# Fitting an antibody to the loops of a Trm112 family protein

Polar loops pose a chemical problem: water already satisfies their hydrogen bonds, so a binder must replace whatever it displaces. This site on a Trm112 family protein from a Planctomycetales bacterium consists largely of such loops, with hydrophobic side chains scattered among them. The binder is an antibody Fv.

Target: MVNIADELLLRLQCPVTRQPLLNAKPHVLDRANDLINERKLTNRSGETVEDGLEHGLIDQAGLWLYAIRDGIVCLLADEAIALNHIGIQQDEAKE

Starting design: VH: EVQLVESGGGLVQPGGSLRLSCAASGFTSSSGGMHWVRQAPGKGLEWVAYINTFLGWIYYADSVKGRFTISADTSKNTAYLQMNSLRAEDTAVYYCARFAYTDEGAFLAYWGQGTLVTVSS VL: DIQMTQSPSSLSASVGDRVTITCRASQSISNYLAWYQQKPGKAPKLLIYSADTLQSGVPSRFSGSRSGTDFTLTISSLQPEDFATYYCQQNFLLRLTFGQGTKVEIK

The predicted pose of the binder on its target:
């Protein structure tokens, strides 16, 4: 089991926004994994993300994705993946 | 230009139903998050519901949970609020609103002009 | 849910006065607090986000500050167009909550 139980999620916070975290839906992970397979995804440190995500956590604002691999979540700001980099566009005003 | 336009408000009897719409235009994407916020006459603002179809998120205020349903049609860039089992305390101007985002958070920068729902015998 | 306690509920002031409105969160919300201005019959207008950052196009006479869970909106020199109701709002959680509002009236 690799998802984080709801009770444990209440104790976690996004290292960038300091908000509580939520489980990512499968289609978010699919988009991220497509880019990883193409070697086109980088994290906040500028490093290429080389390993796929089995699961993930997202902050309340929907800005940052954190990988869960082998049941381990890495909650480091430098490892965060910007959701706008994986093509999940937050609505913005034109101009 | 950014525009959010609510429609569907009106007079309804207690126990009745009403469906509100929020049409969005001027955003770079046809999908994303939408909030409903209401304001009873002479009262303050109360958050009601949120949907984000990209993230698959739906949330409700406790005061409306089980009676109201938020949904969206991303092909029409439109969100909906289905209101069932309406009560007098649901009487309010209903606004739709959207987040603007920074890398530090999100905040309600975009608001419609509101639509009035009156629940009265 | 996070409760936002706003004070005062109303105040009277003259053009040129310094106006201070406060808001207290029932728990830590970091800097995830916004201030809105609302005029009768209009939608709220965002003034300040992230506790102290002015929204684009907002006059510099508006400022925000934070001390722990206490937040302050200040209007340094009140202008005729500033007579309105002001709301604070936390966005630390997606279940947003607002203060009850502060009506600023002409003396």
């Amino acid at each position: 089991m690799v998802n984080i139980a709801d009770e444990l999620l209440l104790r976690l916070q996004c290292p960038v926004t300091r908000q509580p975290l939520l489980n990512a839906k499968p289609h978010v992970l699919d988009r991220a994994n497509d880019l990883i397979n193409e070697r086109k995804l980088t994290n906040r440190s500028g490093e290429t993300v080389e390993d796929g995500l089995e699961h993930g956590l997202i902050d309340q604002a929907g800005l940052w994705l954190y990988a869960i691999r082998d049941g381990i979540v890495c909650l480091l700001a430098d490892e965060a993946i910007a959701l706008n980099h994986i093509g999940i566009q937050q609505d913005e005003a034109k101009e | 230009e950014v525009q959010l336009v609510e429609s569907g408000g009106g007079l309804v009897q207690p126990g009745g139903s009403l469906r509100l719409s929020c049409a969005a235009s001027g955003f770079t994407s046809s999908s994303g998050g939408m909030h409903w916020v209401r304001q009873a006459p002479g009262k303050g603002l109360e958050w009601v519901a949120y949907i984000n179809t990209f993230l698959g998120w739906i949330y409700y205020a406790d005061s409306v949970k089980g009676r109201f349903t938020i949904s969206a049609d991303t092909s029409k860039n439109t969100a909906y609020l289905q209101m069932n089992s309406l009560r007098a305390e649901d009487t309010a101007v209903y606004y739709c609103a959207r987040f603007a985002y920074t890398d530090e958070g999100a905040f309600l920068a975009y608001w419609g002009q509101g639509t009035l729902v009156t629940v009265s015998s | 849910d996070i409760q936002m306690t706003q004070s005062p509920s109303s105040l009277s002031a003259s053009v040129g006065d310094r106006v201070t409105i406060t808001c207290r969160a029932s728990q830590s919300i970091s800097n995830y607090l916004a201030w809105y201005q609302q005029k009768p019959g209009k939608a709220p207008k965002l003034l300040i986000y992230s506790a102290d950052t002015l929204q684009s196009g907002v006059p510099s006479r508006f400022s925000g500050s934070r001390s722990g869970t206490d937040f302050t909106l200040t209007i340094s020199s009140l202008q005729p167009e500033d007579f309105a109701t002001y709301y604070c709002q936390q966005n630390f959680l997606l279940r947003l909550t607002f203060g009850q509002g502060t009506k600023v009236e002409i003396k």

The prefixes H: and L: mark the antibody's heavy and light chains, each numbered sequentially, and unprefixed residues belong to the target. Each variant is made from, and compared with, the best design so far, called the incumbent. All structures and binding effects here come from computation, not measurement.

## The light-chain loops and CDR-H2

With L:serine 30 to tryptophan and L:phenylalanine 92 to tyrosine in place, the target is predicted to be engaged better than by the starting design. L:Trp30 lies against Arg18, where serine has no lasting contact. L:Tyr92 keeps the contacts with Gln19 and Pro20 and adds hydrogen bonds to Gln13 and the Arg18 backbone. An indole suits arginine's long side chain, and a hydroxyl suits a polar loop, so either swap may help. Both are carried forward.

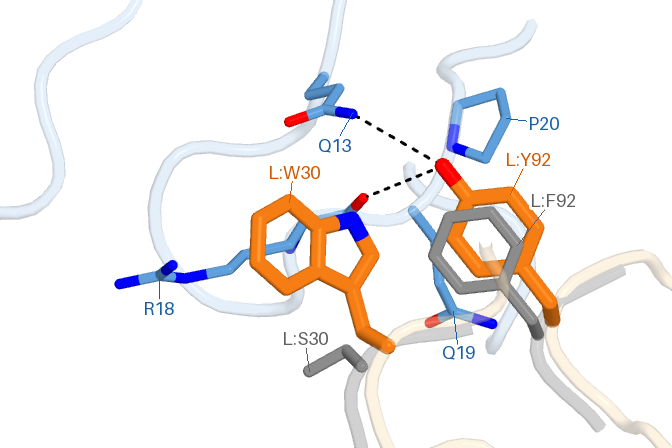
L:serine 30 to tryptophan and L:phenylalanine 92 to tyrosine, with old side chains gray, new ones orange, and target Gln13, Arg18, Gln19 and Pro20 blue. Dashes in these pictures mark polar contacts in a single prediction; the description keeps to bonds found in a majority of the models.

One would expect the H:glycine 56 to tyrosine variant to bind about as tightly as the incumbent. The ring rests on Lys25 and His27, which glycine only grazes, but H:Phe54 loses Ile86. Gains and losses may cancel, and glycine stays.

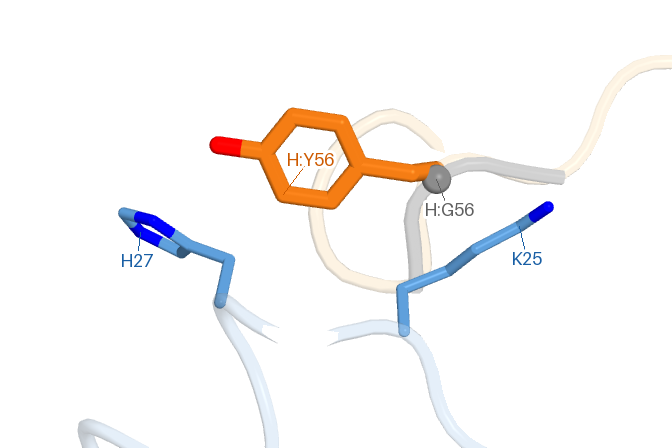
H:glycine 56 to tyrosine, beside Lys25 and His27.

Next comes L:tyrosine 32 to serine, which leaves predicted binding essentially unaffected. Tyrosine hydrogen bonds to the Thr17 backbone and leans on Thr17 and Gln19, whereas serine maintains no contact. The contacts do not explain why this loss is tolerated. The incumbent stands.

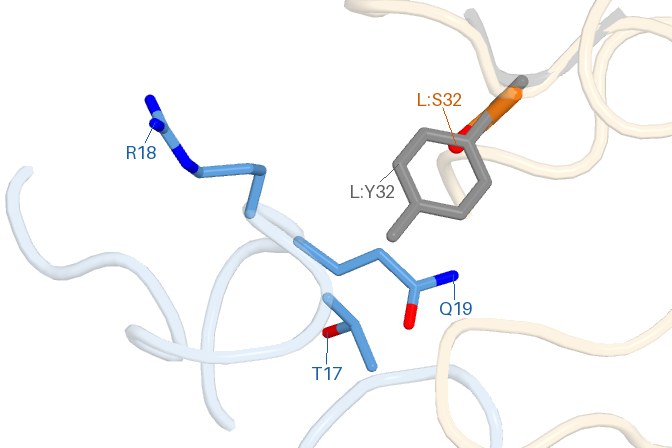
L:tyrosine 32 to serine, near Thr17, Arg18 and Gln19.

With H:tryptophan 57 to tyrosine and L:leucine 94 to alanine, modelled engagement is worse than the incumbent's. Tryptophan spans Leu22, Ile58, Gln60 and Gly62; tyrosine keeps only Leu22 of these, while bonding to the Asp59 backbone. L:Ala94 preserves leucine's contacts with Gln60, so the smaller ring is the likelier cause, though the pairing prevents certainty. Neither swap is kept.

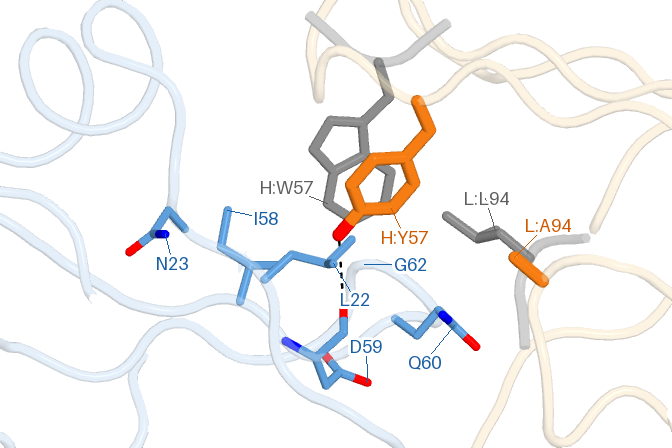
H:tryptophan 57 to tyrosine and L:leucine 94 to alanine, with Leu22, Ile58, Asp59, Gln60 and Gly62.

The L:tyrosine 32 to histidine variant is expected to bind more tightly, and becomes the incumbent. Histidine retains the Thr17 backbone bond and the fit against Thr17 and Gln19, while L:Leu93 gains contact with Gln60. A compact polar ring may let the neighboring loops settle better.

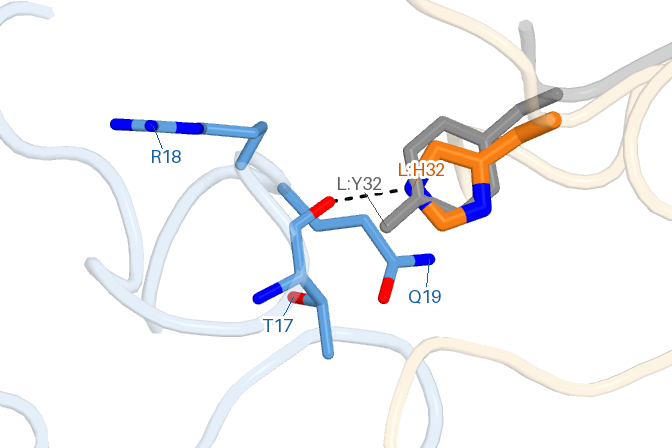
L:tyrosine 32 to histidine, near Thr17, Arg18 and Gln19.

## The target's tail and the loop around Gln19

With H:threonine 28 to tyrosine and L:leucine 94 to histidine, the target is predicted to be engaged about as well as before. H:Tyr28 keeps the backbone bond to Glu92 and extends its contact from Lys94 to Glu92 and Ala93. L:His94 adds a hydrogen bond to the Gln60 backbone. These additions may only repay the cost of displacing water, and neither is adopted.

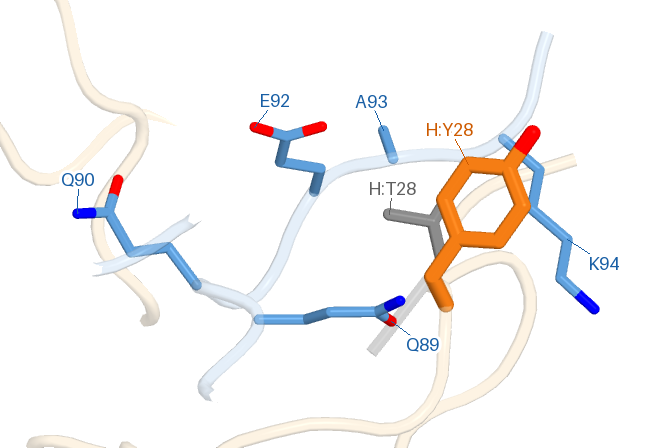
H:threonine 28 to tyrosine, alongside Glu92, Ala93 and Lys94.

One would expect L:histidine 32 to serine with L:tyrosine 92 to tryptophan to weaken binding. Serine gives up the Thr17 backbone bond, and L:Leu93 slips from Gln60. Tryptophan keeps the bonds to Arg18 and Gln19 but meets Gln13 without hydrogen bonding to it. Either loss could matter, and the incumbent remains.

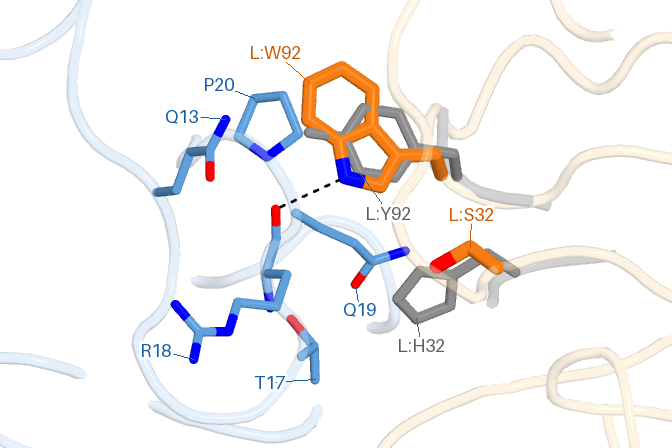
L:histidine 32 to serine and L:tyrosine 92 to tryptophan, with Gln13 and Thr17 through Pro20.

Consider H:serine 29 to glutamate with H:tyrosine 59 to tryptophan: computed binding is about the same. Serine only brushes Ile88, and glutamate finds no stable partner near this acidic tail. H:Trp59 meets Leu22 more fully than tyrosine does, without evident benefit to the pair. Both are set aside.

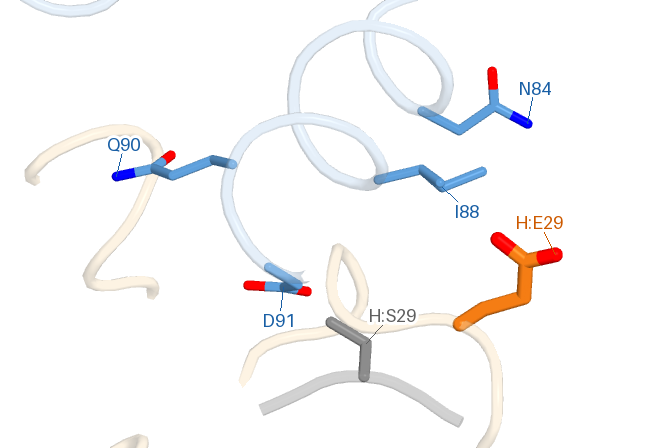
H:serine 29 to glutamate, near Ile88, Gln90 and Asp91.

With H:threonine 28 to phenylalanine and H:serine 29 to asparagine, predicted engagement roughly matches that of the incumbent, which stays. H:Phe28 loses the Glu92 backbone bond and the Lys94 contact, and H:Asn29 merely skims Ile88 through Gln90. The tail may be flexible enough to accept several arrangements.

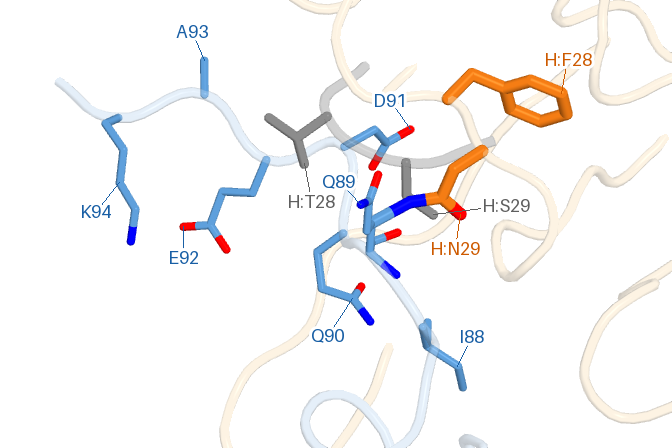
H:threonine 28 to phenylalanine and H:serine 29 to asparagine, along Ile88 through Lys94.

## CDR-H3, CDR-L3 and their neighbors

The variant combining H:alanine 106 to proline and L:histidine 32 to serine is expected to bind far more weakly, and is dropped. Proline still touches Ala61, but the Thr17 bond disappears, along with L:Leu93's contact and L:Leu94's backbone bond to Gln60. The earlier serine variants fare less badly, suggesting that proline's rigid backbone adds a disturbance of its own.

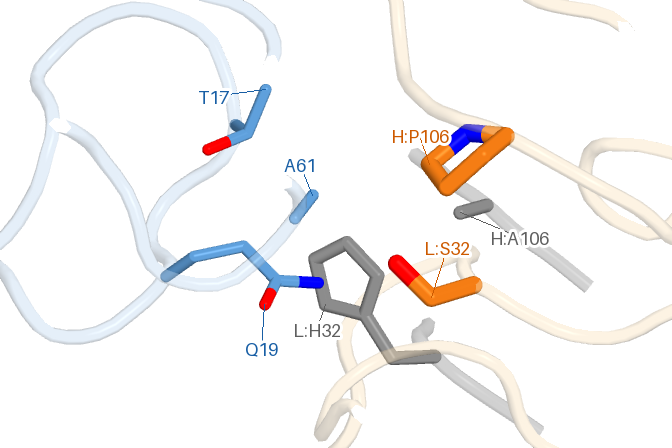
H:alanine 106 to proline and L:histidine 32 to serine, with Thr17, Gln19 and Ala61.

Here H:phenylalanine 27 to asparagine is examined with H:phenylalanine 54 to methionine. Predicted binding is little changed. H:Asn27 sheds only faint contacts with Glu92 and Ala93, while H:Met54 keeps the backbone bond to His27 and trades Ile86 for Ile88. Neither ring seems essential, though the incumbent is retained.

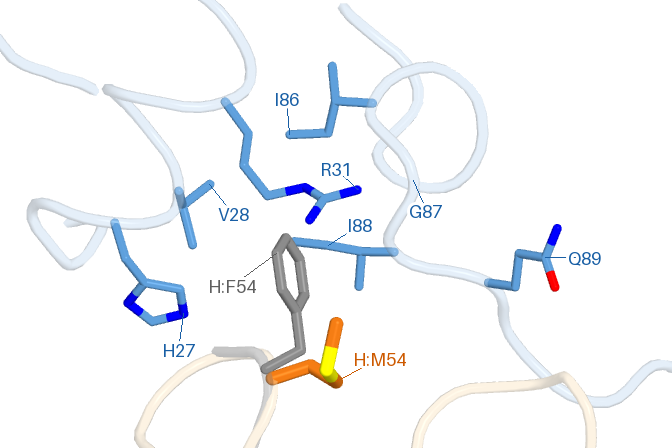
H:phenylalanine 54 to methionine, among His27, Ile86 and Ile88.

With L:asparagine 91 to glutamine, the target is modelled as engaged about equally well. Both residues bond to Gln19 through their backbone, which plausibly makes the extra side-chain length irrelevant. Asparagine stays.

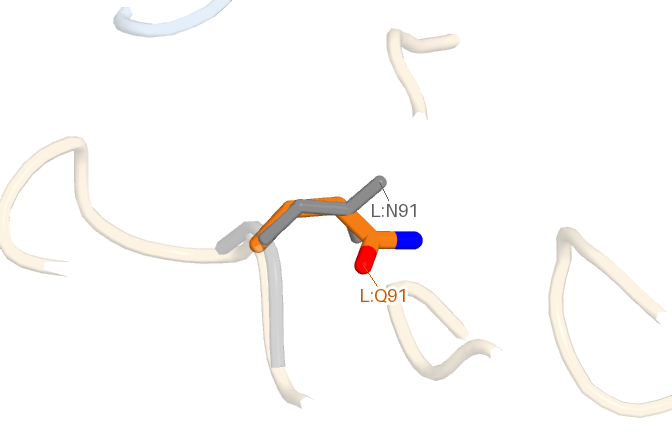
L:asparagine 91 to glutamine, with no target residue close enough to draw.

One would expect H:glycine 56 to phenylalanine with L:leucine 93 to isoleucine to bind about as tightly as the incumbent. Isoleucine reproduces leucine's contacts with Pro20 and Gln60. The new ring covers Lys25 and His27, but H:Phe54 loses its bond to His27, another apparent trade between these neighbors. Neither swap is kept.

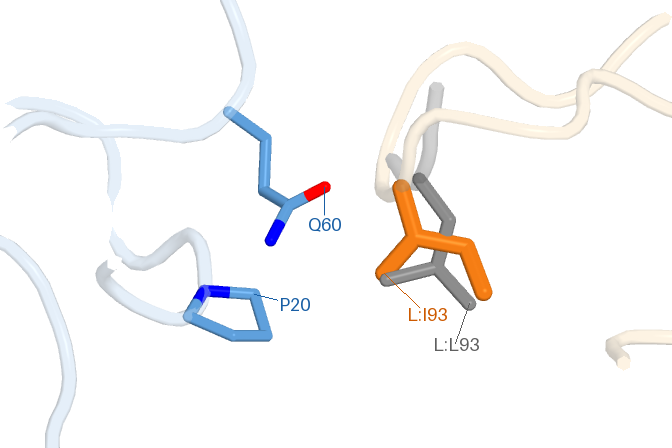
L:leucine 93 to isoleucine, against Pro20 and Gln60.

## The heavy-chain loops around His27, Ile88 and the tail

Take H:glycine 26 to leucine with H:leucine 55 to proline: predicted binding is diminished. H:Leu26 loses glycine's glancing contacts with the tail, and proline no longer reaches Ile58, Gly62 or Leu83, which H:Leu55 lightly touches. Since those contacts are faint, restricted backbone geometry at either position may matter more. The incumbent holds.

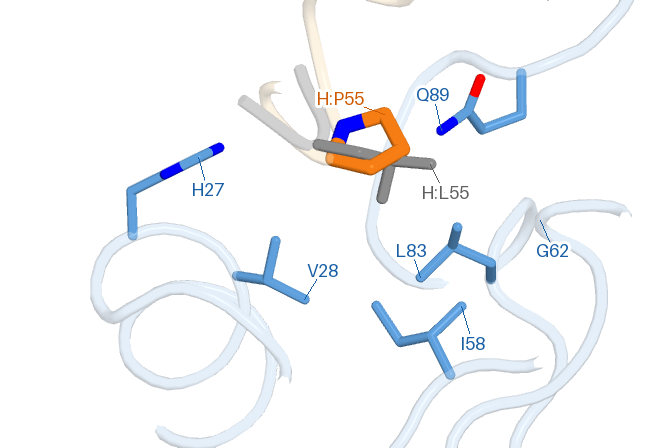
H:leucine 55 to proline, near His27, Val28, Ile58, Gly62 and Leu83.

With H:phenylalanine 54 to aspartate and H:glycine 105 to serine, the target is predicted to be engaged better. Aspartate keeps the backbone bond to His27, contacts Ile88 instead of Ile86, and adds a hydrogen bond to the Gln89 backbone. Nearby, H:Ser31 gains a backbone bond to Asp91, H:Arg98 closes against Asp91, and H:Leu55 meets Ile88. H:Ser105, like glycine, only grazes Ala61 and Leu63. A short hydrogen-bond acceptor may help organize the tail, although neither swap is tested alone. Both enter the incumbent.

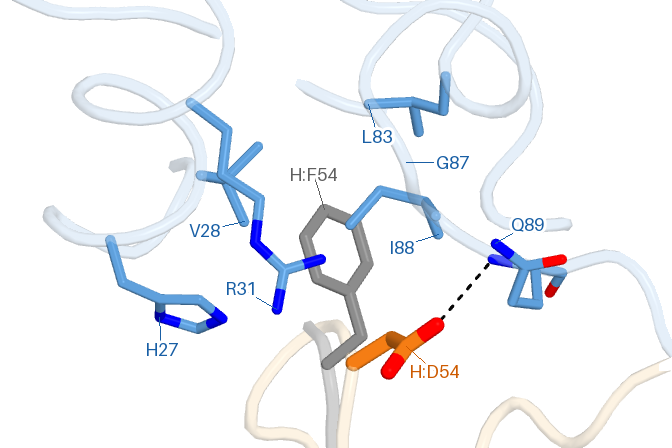
H:phenylalanine 54 to aspartate, with His27, Arg31, Ile88 and Gln89.

The variant with H:serine 31 to isoleucine and H:tryptophan 57 to tyrosine is expected to bind more weakly. Isoleucine, lacking a hydroxyl, loses serine's hold on Gln89 and Asp91, and backbone bonds to Glu92 and Lys94 also vanish. Tyrosine reaches Lys25 and the Asn23 backbone but abandons Ile58, Gln60 and Gly62. Both are plausible costs, and neither swap survives.

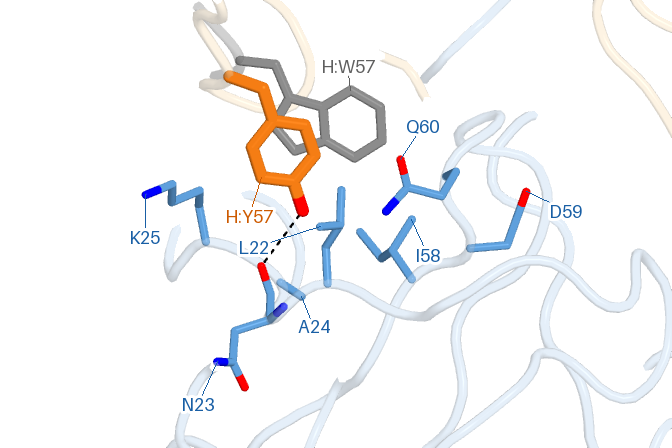
H:tryptophan 57 to tyrosine, with Leu22, Asn23, Lys25, Ile58 and Gln60.

Here H:threonine 28 to arginine is paired with H:tyrosine 110 to glycine, and computed binding is diminished. Although a positive charge might seem suited to an acidic tail, arginine only brushes Gln89, and hydrogen bonds to Gln89, Glu92 and Lys94 are lost. H:Tyr110 scarcely meets Ala93, but its ring may support the antibody's own loops. The pair is discarded.

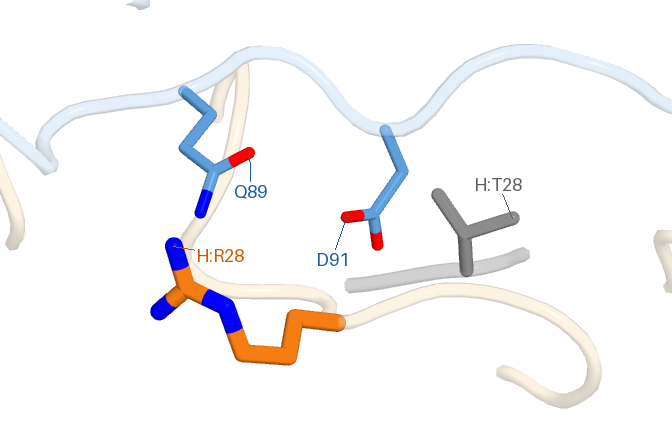
H:threonine 28 to arginine near Gln89 and Asp91, with the old binder laid onto the new pose.

With H:leucine 55 to methionine and H:alanine 106 to glycine, predicted engagement is far worse, and the incumbent stays. The original residues rest against Ile88 and Ala61, respectively. The variant cannot be placed reliably on the target, so its contacts offer no explanation.

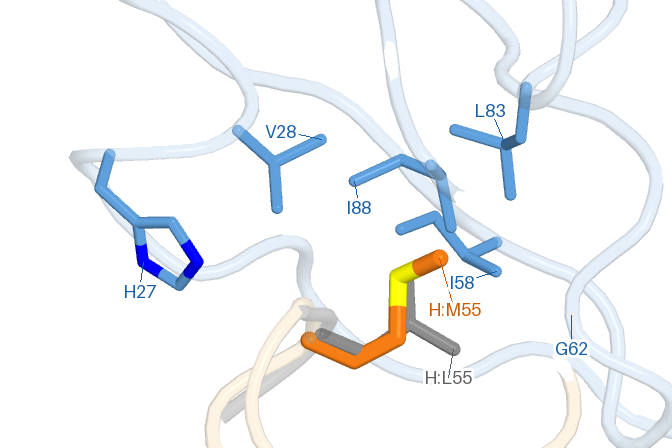
H:leucine 55 to methionine near Val28, Ile58, Leu83 and Ile88, with the variant laid onto the earlier design's pose.

## The interface as a whole

The best design carries L:Trp30, L:His32, L:Tyr92, H:Asp54 and H:Ser105. It is predicted to bind far better than the start, with a confidently modelled interface.

Final design: VH: EVQLVESGGGLVQPGGSLRLSCAASGFTSSSGGMHWVRQAPGKGLEWVAYINTDLGWIYYADSVKGRFTISADTSKNTAYLQMNSLRAEDTAVYYCARFAYTDESAFLAYWGQGTLVTVSS VL: DIQMTQSPSSLSASVGDRVTITCRASQSIWNHLAWYQQKPGKAPKLLIYSADTLQSGVPSRFSGSRSGTDFTLTISSLQPEDFATYYCQQNYLLRLTFGQGTKVEIK

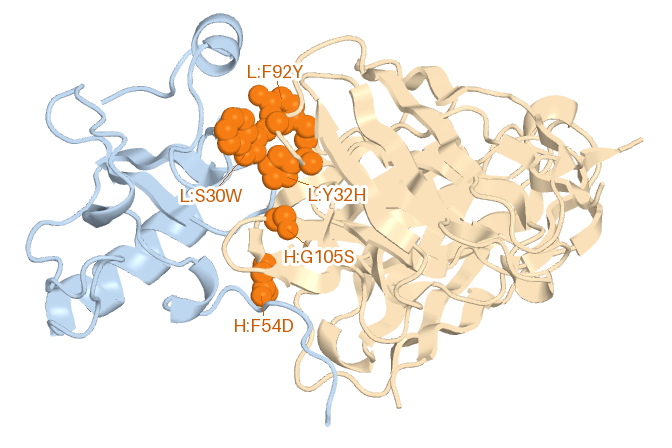
The final complex, with the target pale blue, the binder pale orange, and side chains that differ from the start as orange spheres.

Along Thr17 through Pro20, the predictions favor aromatic side chains with polar groups: compact L:His32 at the Thr17 backbone, and L:Trp30 together with L:Tyr92 around Arg18. Across Leu22, Ile58 and Gly62 they favor the broad ring of H:Trp57, since both paired variants with tyrosine there fall behind.

At the tail, they favor small hydrogen-bonding residues: H:Asp54, introduced with H:Ser105, at Gln89, and H:Ser31 at Asp91. H:Arg98 forms a salt bridge with Asp91, though no swap tests it.

The predictions argue for keeping H:Ala106 and H:Leu55, and against prolines at either, with the caveat that each changes only alongside another swap. They show no reward for extra aromatic bulk in place of H:Thr28, H:Gly56 or H:Tyr59. Overall, they favor well-placed hydrogen bonds to the target's loop backbone, supported by snug hydrophobic contacts, over simply covering more surface.